Single-residue changes in a nanobody designed against SH3 domain-binding glutamic acid-rich-like protein

The target is a metazoan SH3 domain-binding glutamic acid-rich-like protein, with the sequence: MPIKVYYTSTASSSKLEGNQRKIDMILTAKKIEFEKLDVASSEENKKKMRELMGDDKAVAPQIFNDDQYCGNFEKFEEANESDTLKEFLKLE

The starting nanobody, numbered sequentially and not by an antibody scheme, is: QVQLVESGGGLVQAGGSLRLSCAASGFTARINAFHWYRQAPGKEREWVAAINAKTGATHYADSVKGRFTISRDNAKNTVYLQMNSLKPEDTAVYYCNVITYSESRGYEQYWGQGTQVTVSA

Co-folded model of the target and the binder:
């Protein structure tokens, strides 16, 4: 399952929670298989996300294809709105 | 004017070694991480290794652990992939990838053109 969505189960705002839900809903609607990796309950997930991005302050949500960084919510939304989501996810 | 230039690919017998280089230039945003990827004919691009530009922490795909080593020359903005004990299944085009961050653009990714590695039986 190559698509990984790092998310936080302890979202600090309704906007963050909504953004994470939108990622889930869009991927599900488009039949794109994905794994959710919680950075709040797993320091290992948080550490790996941050190390792969090279940013010790990076926060969820972040989207990867396996260990390949795709982008954050803003970039995900741009790709969906321009109908280039498969390219964004490195699935083409 | 951002450029990533891979080099060091070639033909090598199984069991041999190669060292790939990726020279990064023209970056105005902070470089956060360097990655190596590879793509064999008819397959999806596969992540191989990463090095965190701040901490130097390294990560490897299971298929290359113990055989490949990623390293960086901070003075030259060059990242290396030392590939030992090469196998025919390591045959691929190897790509350098850089993740950057800036306040004005956020996270960006850049890719090199790739360098061919061919491992003969």
């Amino acid at each position: 399952m190559p698509i990984k969505v790092y998310y936080t189960s302890t979202a600090s705002s309704s906007k963050l929670e909504g953004n994470q839900r939108k990622i889930d809903m869009i991927l599900t609607a488009k039949k794109i298989e994905f794994e959710k990796l919680d950075v709040a309950s797993s320091e290992e997930n948080k550490k790996k996300m941050r190390e792969l991005m090279g940013d010790d302050k990076a926060v969820a949500p972040q989207i990867f294809n396996d260990d390949q960084y795709c982008g954050n919510f803003e970039k995900f939304e741009e790709a969906n709105e321009s109908d280039t989501l498969k390219e964004f996810l490195k699935l083409e | 004017q951002v450029q990533l230039v891979e080099s060091g690919g070639g033909l090598v017998q199984a069991g041999g070694s190669l060292r790939l280089s990726c020279a990064a230039s023209g970056f105005t945003a902070r470089i956060n991480a360097f990655h190596w990827y590879r793509q064999a004919p008819g397959k999806e691009r596969e992540w191989v290794a990463a090095i965190n530009a701040k901490t130097g922490a390294t990560h490897y795909a299971d298929s290359v652990k113990g055989r490949f080593t990623i390293s960086r020359d901070n003075a030259k903005n060059t990242v290396y992939l030392q590939m030992n004990s090469l196998k025919p299944e390591d045959t691929a085009v190897y790509y350098c990838n850089v993740i950057t961050y800036s306040e004005s653009r956020g996270y960006e990714q850049y890719w090199g053109q790739g360098t061919q590695v061919t491992v003969s039986a």

All structures, and all judgments of whether a change strengthens, weakens or preserves binding, are computed rather than measured.

In the mutant with R to S at binder position 105, predicted binding is about as strong as in the starting design. R105, in CDR3, only grazes target K75, and the serine makes no lasting contact, so the long, charged side chain appears to contribute little. The starting design remains the parent sequence, the best design so far and the basis for the next change.

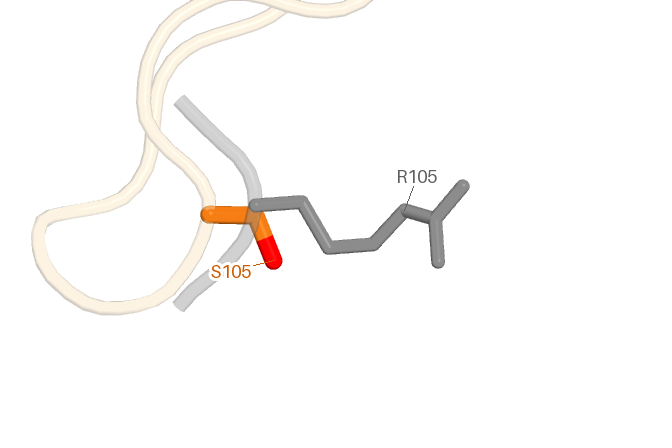
R to S at position 105, with the old side chain gray and the new one orange; target residues, blue in close-ups, are too distant to be drawn here. Here and below, any dashes link polar atoms that lie close in one sampled model; only those that persist from model to model count as bonds in the text.

The binder with N to D at position 52 is predicted to outbind the parent sequence. This CDR2 residue rests against target G54 both before and after, so the contacts do not explain the gain. Aspartate has nearly the shape of asparagine but carries a negative charge, which suggests an effect on local electrostatics or loop conformation. D52 is carried forward.

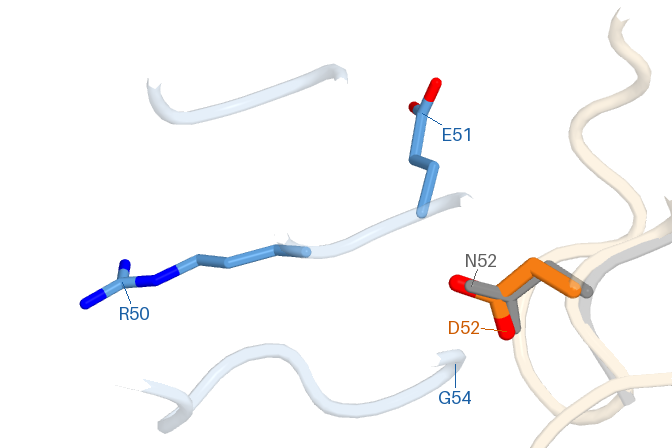
N to D at position 52, with target R50, E51 and G54.

Built from the new parent sequence, the mutant with N to G at position 32 is predicted to be the stronger binder. N32, in CDR1, lies against target G54, whereas the glycine only brushes M53 and G54, and binder D52 loses its own contact with G54. Added contact is therefore an unlikely cause. Glycine allows backbone angles that other residues disfavor and may let the loop settle with less strain. G32 joins D52 in the parent sequence.

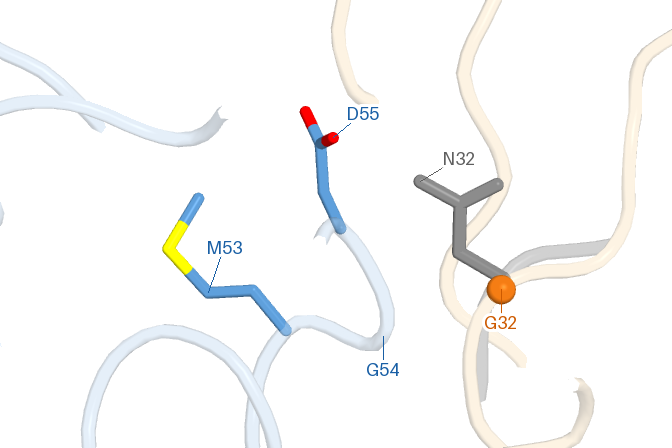
N to G at position 32, with target M53, G54 and D55.

With A to Y at position 57, modelled binding is far weaker than in the parent sequence. Both side chains sit against target E51, and the large aromatic ring finds no additional partner. This CDR2 site probably has room for a methyl group and little more, and A57 is kept.

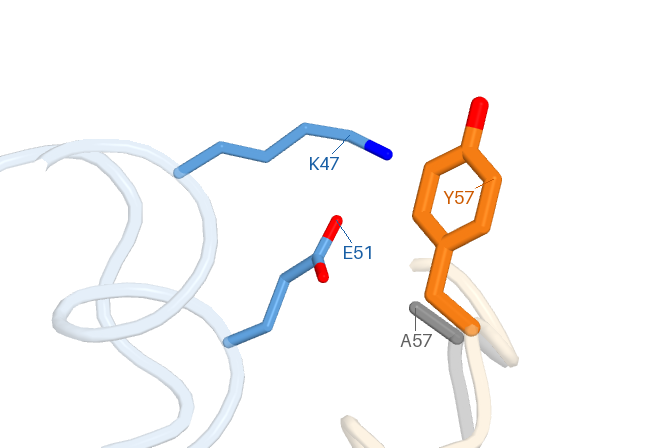
A to Y at position 57, with target K47 and E51.

The binder with R to N at position 30 is expected to roughly match the parent sequence. R30, in CDR1, has only a glancing contact with target D55, and the asparagine has no stable partner. Although arginine can pair with aspartate, its charge seems to matter little in this background. The change is not adopted.

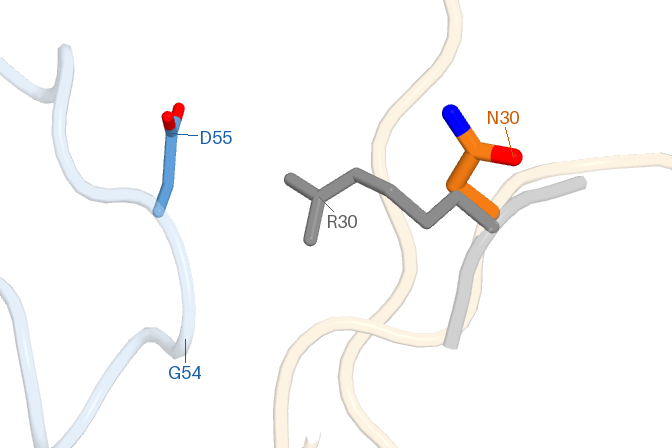
R to N at position 30, with target G54 and D55.

Derived from the same parent sequence, the mutant with Y to I at position 107 is computed to be much the weaker binder. Y107, in CDR3, lies against target M53, D55 and Y69 and forms a hydrogen bond with D55. Isoleucine, which lacks both ring and hydroxyl, retains only Y69. Binder Y101 now touches M53 and D55 and hydrogen-bonds to the M53 backbone, but this apparently fails to compensate. Y107 stays.

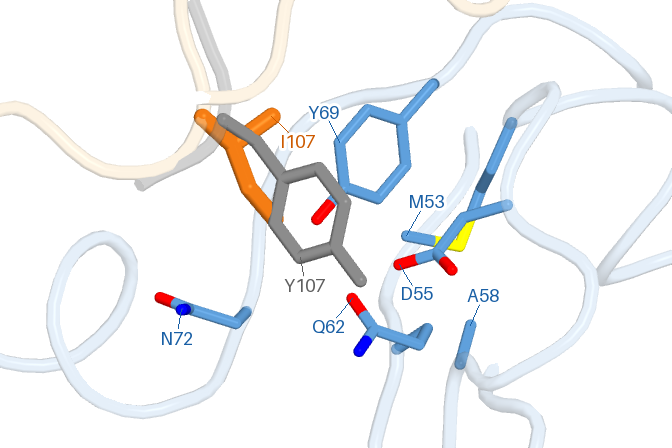
Y to I at position 107, with target M53, D55, A58, Q62, Y69 and N72.

In the mutant with H to L at position 59, predicted binding is far weaker than in the parent sequence. H59, in CDR2, contacts target K48 and L52 and hydrogen-bonds to E51. The mutant cannot be placed reliably on the target, so its contacts are unknown. A leucine side chain cannot form the bond to E51, which is a plausible cause of the loss, and H59 is retained.

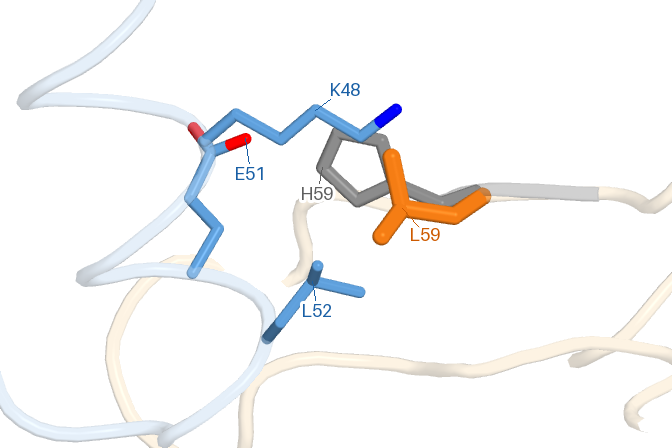
H to L at position 59, with the mutant laid onto the pose of the parent sequence and target K48, E51 and L52 drawn.

The binder with A to P at position 50 is predicted to fall far short of the parent sequence. A50, in CDR2, scarcely reaches target L52, while the proline sits firmly against it. Binder Q109 and W111 also gain packing against target Y69 and Q68, respectively, but binder H59 loses its contact with L52. The proline ring restricts the backbone and removes an amide hydrogen, so it may distort the segment that supports H59 at a cost the added contacts do not repay. The change is discarded.

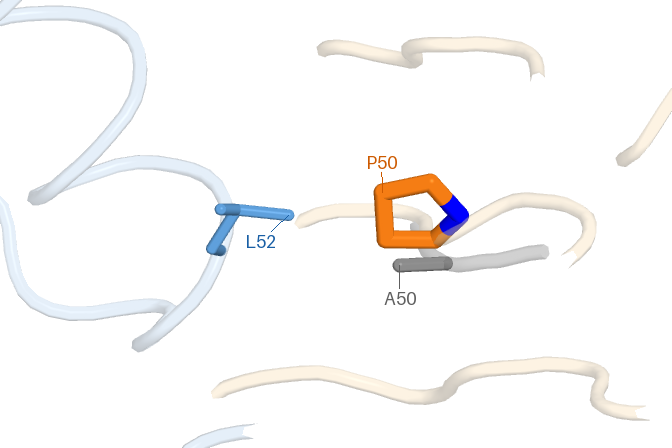
A to P at position 50, with target L52.

Made from the parent sequence, the mutant with Q to P at position 109 is modelled as by far the weaker binder. Q109, in CDR3, forms a hydrogen bond with the backbone of target Y69, which lies in a strand. No dependable bound structure emerges for the mutant. Proline cannot donate a hydrogen bond and may also bend CDR3 away from that strand, either of which could account for the result. Q109 is kept.

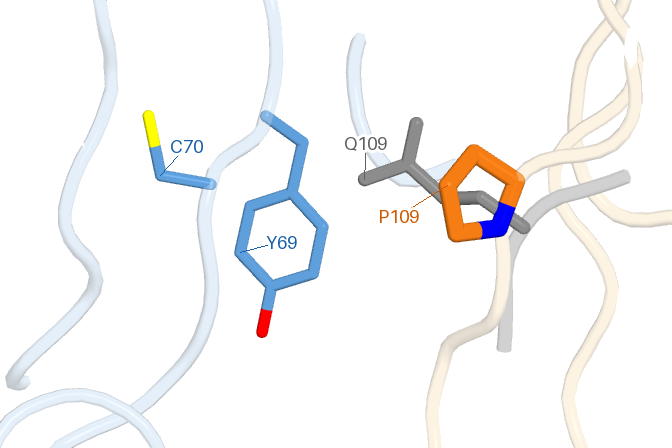
Q to P at position 109, with target Y69 and C70.

With D to N at position 52, computed binding is far weaker than in the parent sequence. This change restores the starting residue, now alongside G32. In this background D52 rests against target E51, whereas the asparagine hydrogen-bonds to the E51 backbone, and binder I99 gains contact with target M53. These contacts do not explain the loss, but the preference for aspartate over asparagine holds with either N or G at position 32. D52 remains.

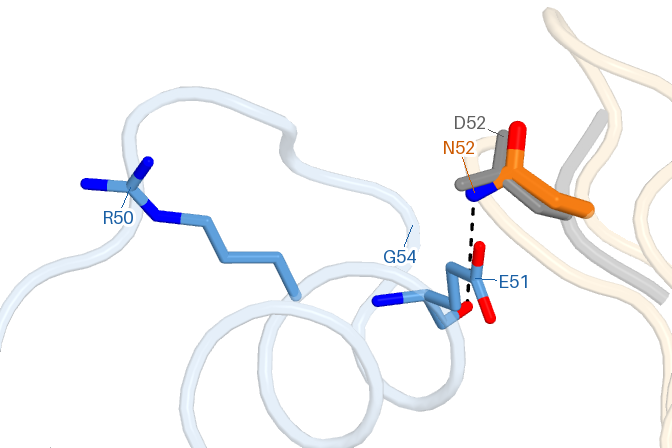
D to N at position 52, with target R50, E51 and G54.

The binder with I to L at position 99 is expected to underperform the parent sequence. I99, in CDR3, lies against target Y69, and leucine keeps that contact while also reaching M53. Since the two side chains are equal in size and similarly hydrophobic, the difference may lie in shape, with the branch near the backbone in isoleucine better supporting the base of the loop. I99 is retained.

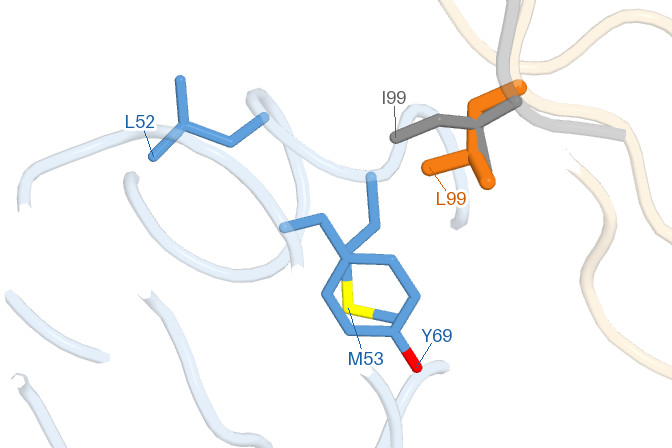
I to L at position 99, with target L52, M53 and Y69.

Built from the parent sequence, the mutant with D to R at position 52 is predicted to be much the weaker binder. Where D52 touches only target E51, arginine contacts E51 and G54 and forms salt bridges with E51 and D56. However, binder A57 loses its contact with E51, and binder H59 no longer rests on K48 and L52. The long side chain seems to reach its acidic partners by dislodging neighboring parts of CDR2. The change is not kept.

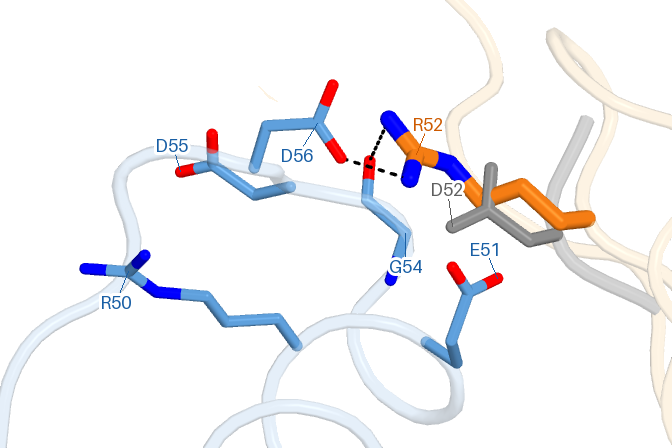
D to R at position 52, with target R50, E51, G54, D55 and D56.

In the mutant with R to K at position 30, modelled binding is about as strong as in the parent sequence. Lysine keeps the positive charge but loses the marginal contact with target D55. Together with the asparagine result, this suggests a tolerant position at the rim of the interface. The parent sequence is unchanged.

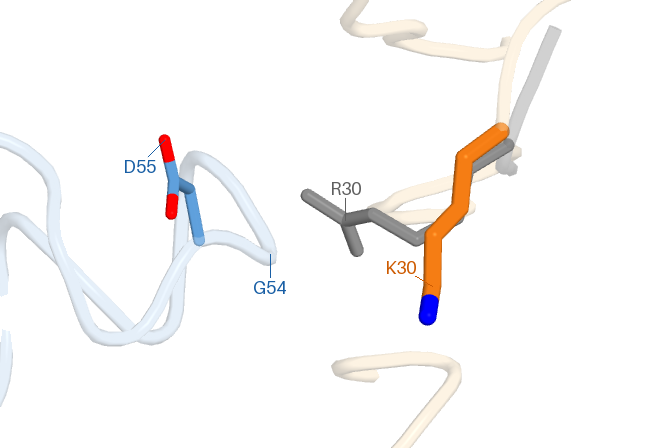
R to K at position 30, with target G54 and D55.

The binder with Y to V at position 107 is predicted to underperform the parent sequence by a wide margin. Its placement on the target is too uncertain for contacts to be assigned. Valine is probably too short to span target M53, D55 and Y69 as tyrosine does, and its side chain cannot hydrogen-bond to D55. As with isoleucine, hydrophobicity alone appears insufficient, and Y107 stays.

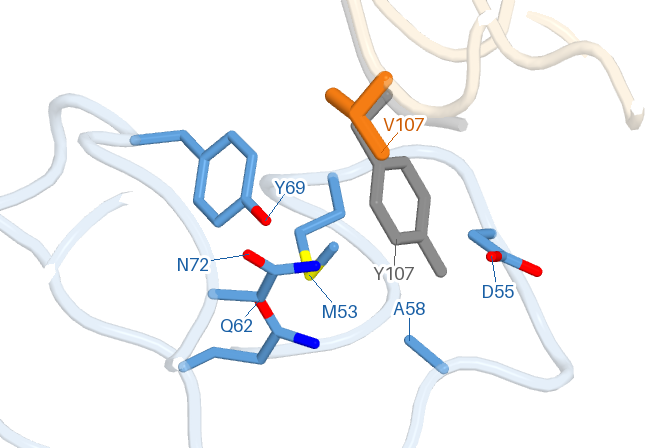
Y to V at position 107, with target M53, D55, A58, Q62, Y69 and N72.

Derived from the parent sequence, the mutant with A to V at position 57 is computed to be by far the weaker binder. Valine touches target E51 just as alanine does, so the contacts reveal no cause. That both valine and tyrosine fare poorly suggests that even modest extra bulk is hard to accommodate beside E51. A57 is kept.

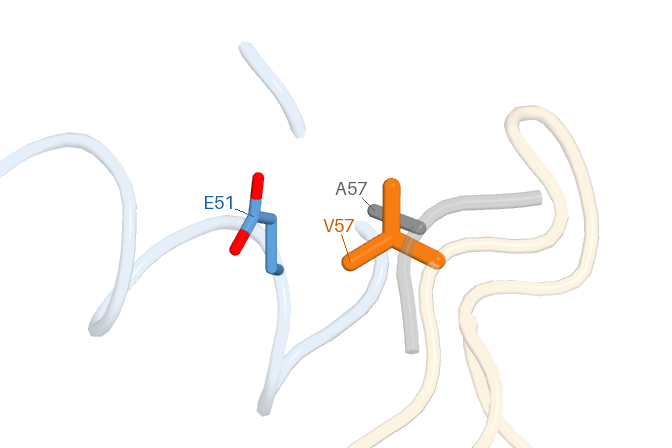
A to V at position 57, with target E51.

With A to F at position 53, predicted binding is stronger than in the parent sequence. Neither residue at this CDR2 position makes a lasting contact with the target. Elsewhere, binder A33 gains a backbone-to-backbone hydrogen bond with target M53, and binder D52 regains contact with target G54. The ring probably acts indirectly, by shifting how CDR1 and CDR2 sit. F53 is carried forward.

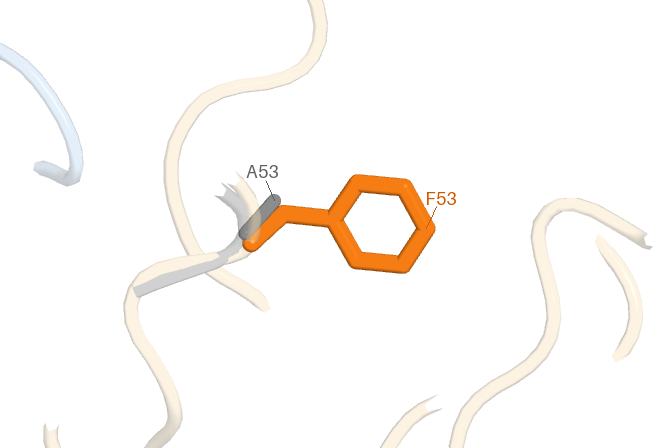
A to F at position 53, with no target residue near enough to be drawn.

The best design overall combines N to G at position 32, N to D at position 52 and A to F at position 53. Its interface is modelled with confidence, and it is predicted to bind far better than the starting design. Its sequence is: QVQLVESGGGLVQAGGSLRLSCAASGFTARIGAFHWYRQAPGKEREWVAAIDFKTGATHYADSVKGRFTISRDNAKNTVYLQMNSLKPEDTAVYYCNVITYSESRGYEQYWGQGTQVTVSA

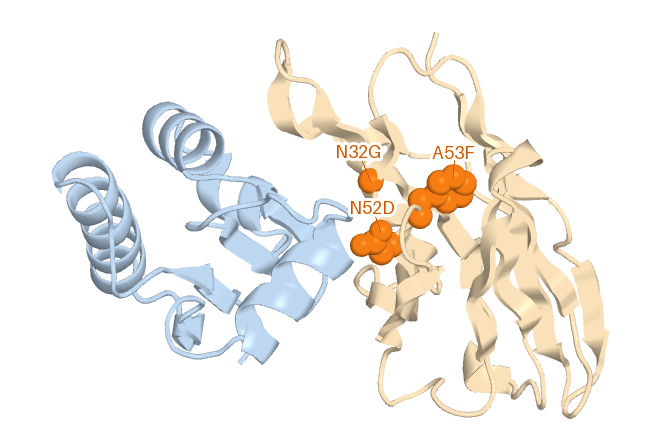
The whole final complex, with the target pale blue, the binder pale orange and the side chains that differ from the start shown as orange spheres.

The predictions favor a binder that covers the target's helix end and adjoining loop, from K48 to D56, together with the segment from D67 to Y69. In CDR3 they favor tyrosine at 107, an aromatic residue that bridges target M53 and Y69 and hydrogen-bonds to D55, along with isoleucine at 99 against Y69 and glutamine at 109 bonded to the Y69 backbone. Around target E51 they favor a hydrogen-bonding histidine at 59, a small alanine at 57 and a short, acidic aspartate at 52. Glycine at 32 and phenylalanine at 53 appear to help through loop shape.

In the final model, binder H35 also engages target L52, Y37 and W47 meet target Q68 and D67, respectively, and K54 pairs with target D56, although none of these positions is tested. Binder positions 30 and 105 tolerate the changes tried, but R30 forms a salt bridge with target D55 in the final complex and may matter more there. The predictions disfavor smaller aliphatic residues at 107, leucine at 59 or 99, added bulk at 57, asparagine or arginine at 52, and proline at 50 or 109, even where such a change adds contacts or salt bridges.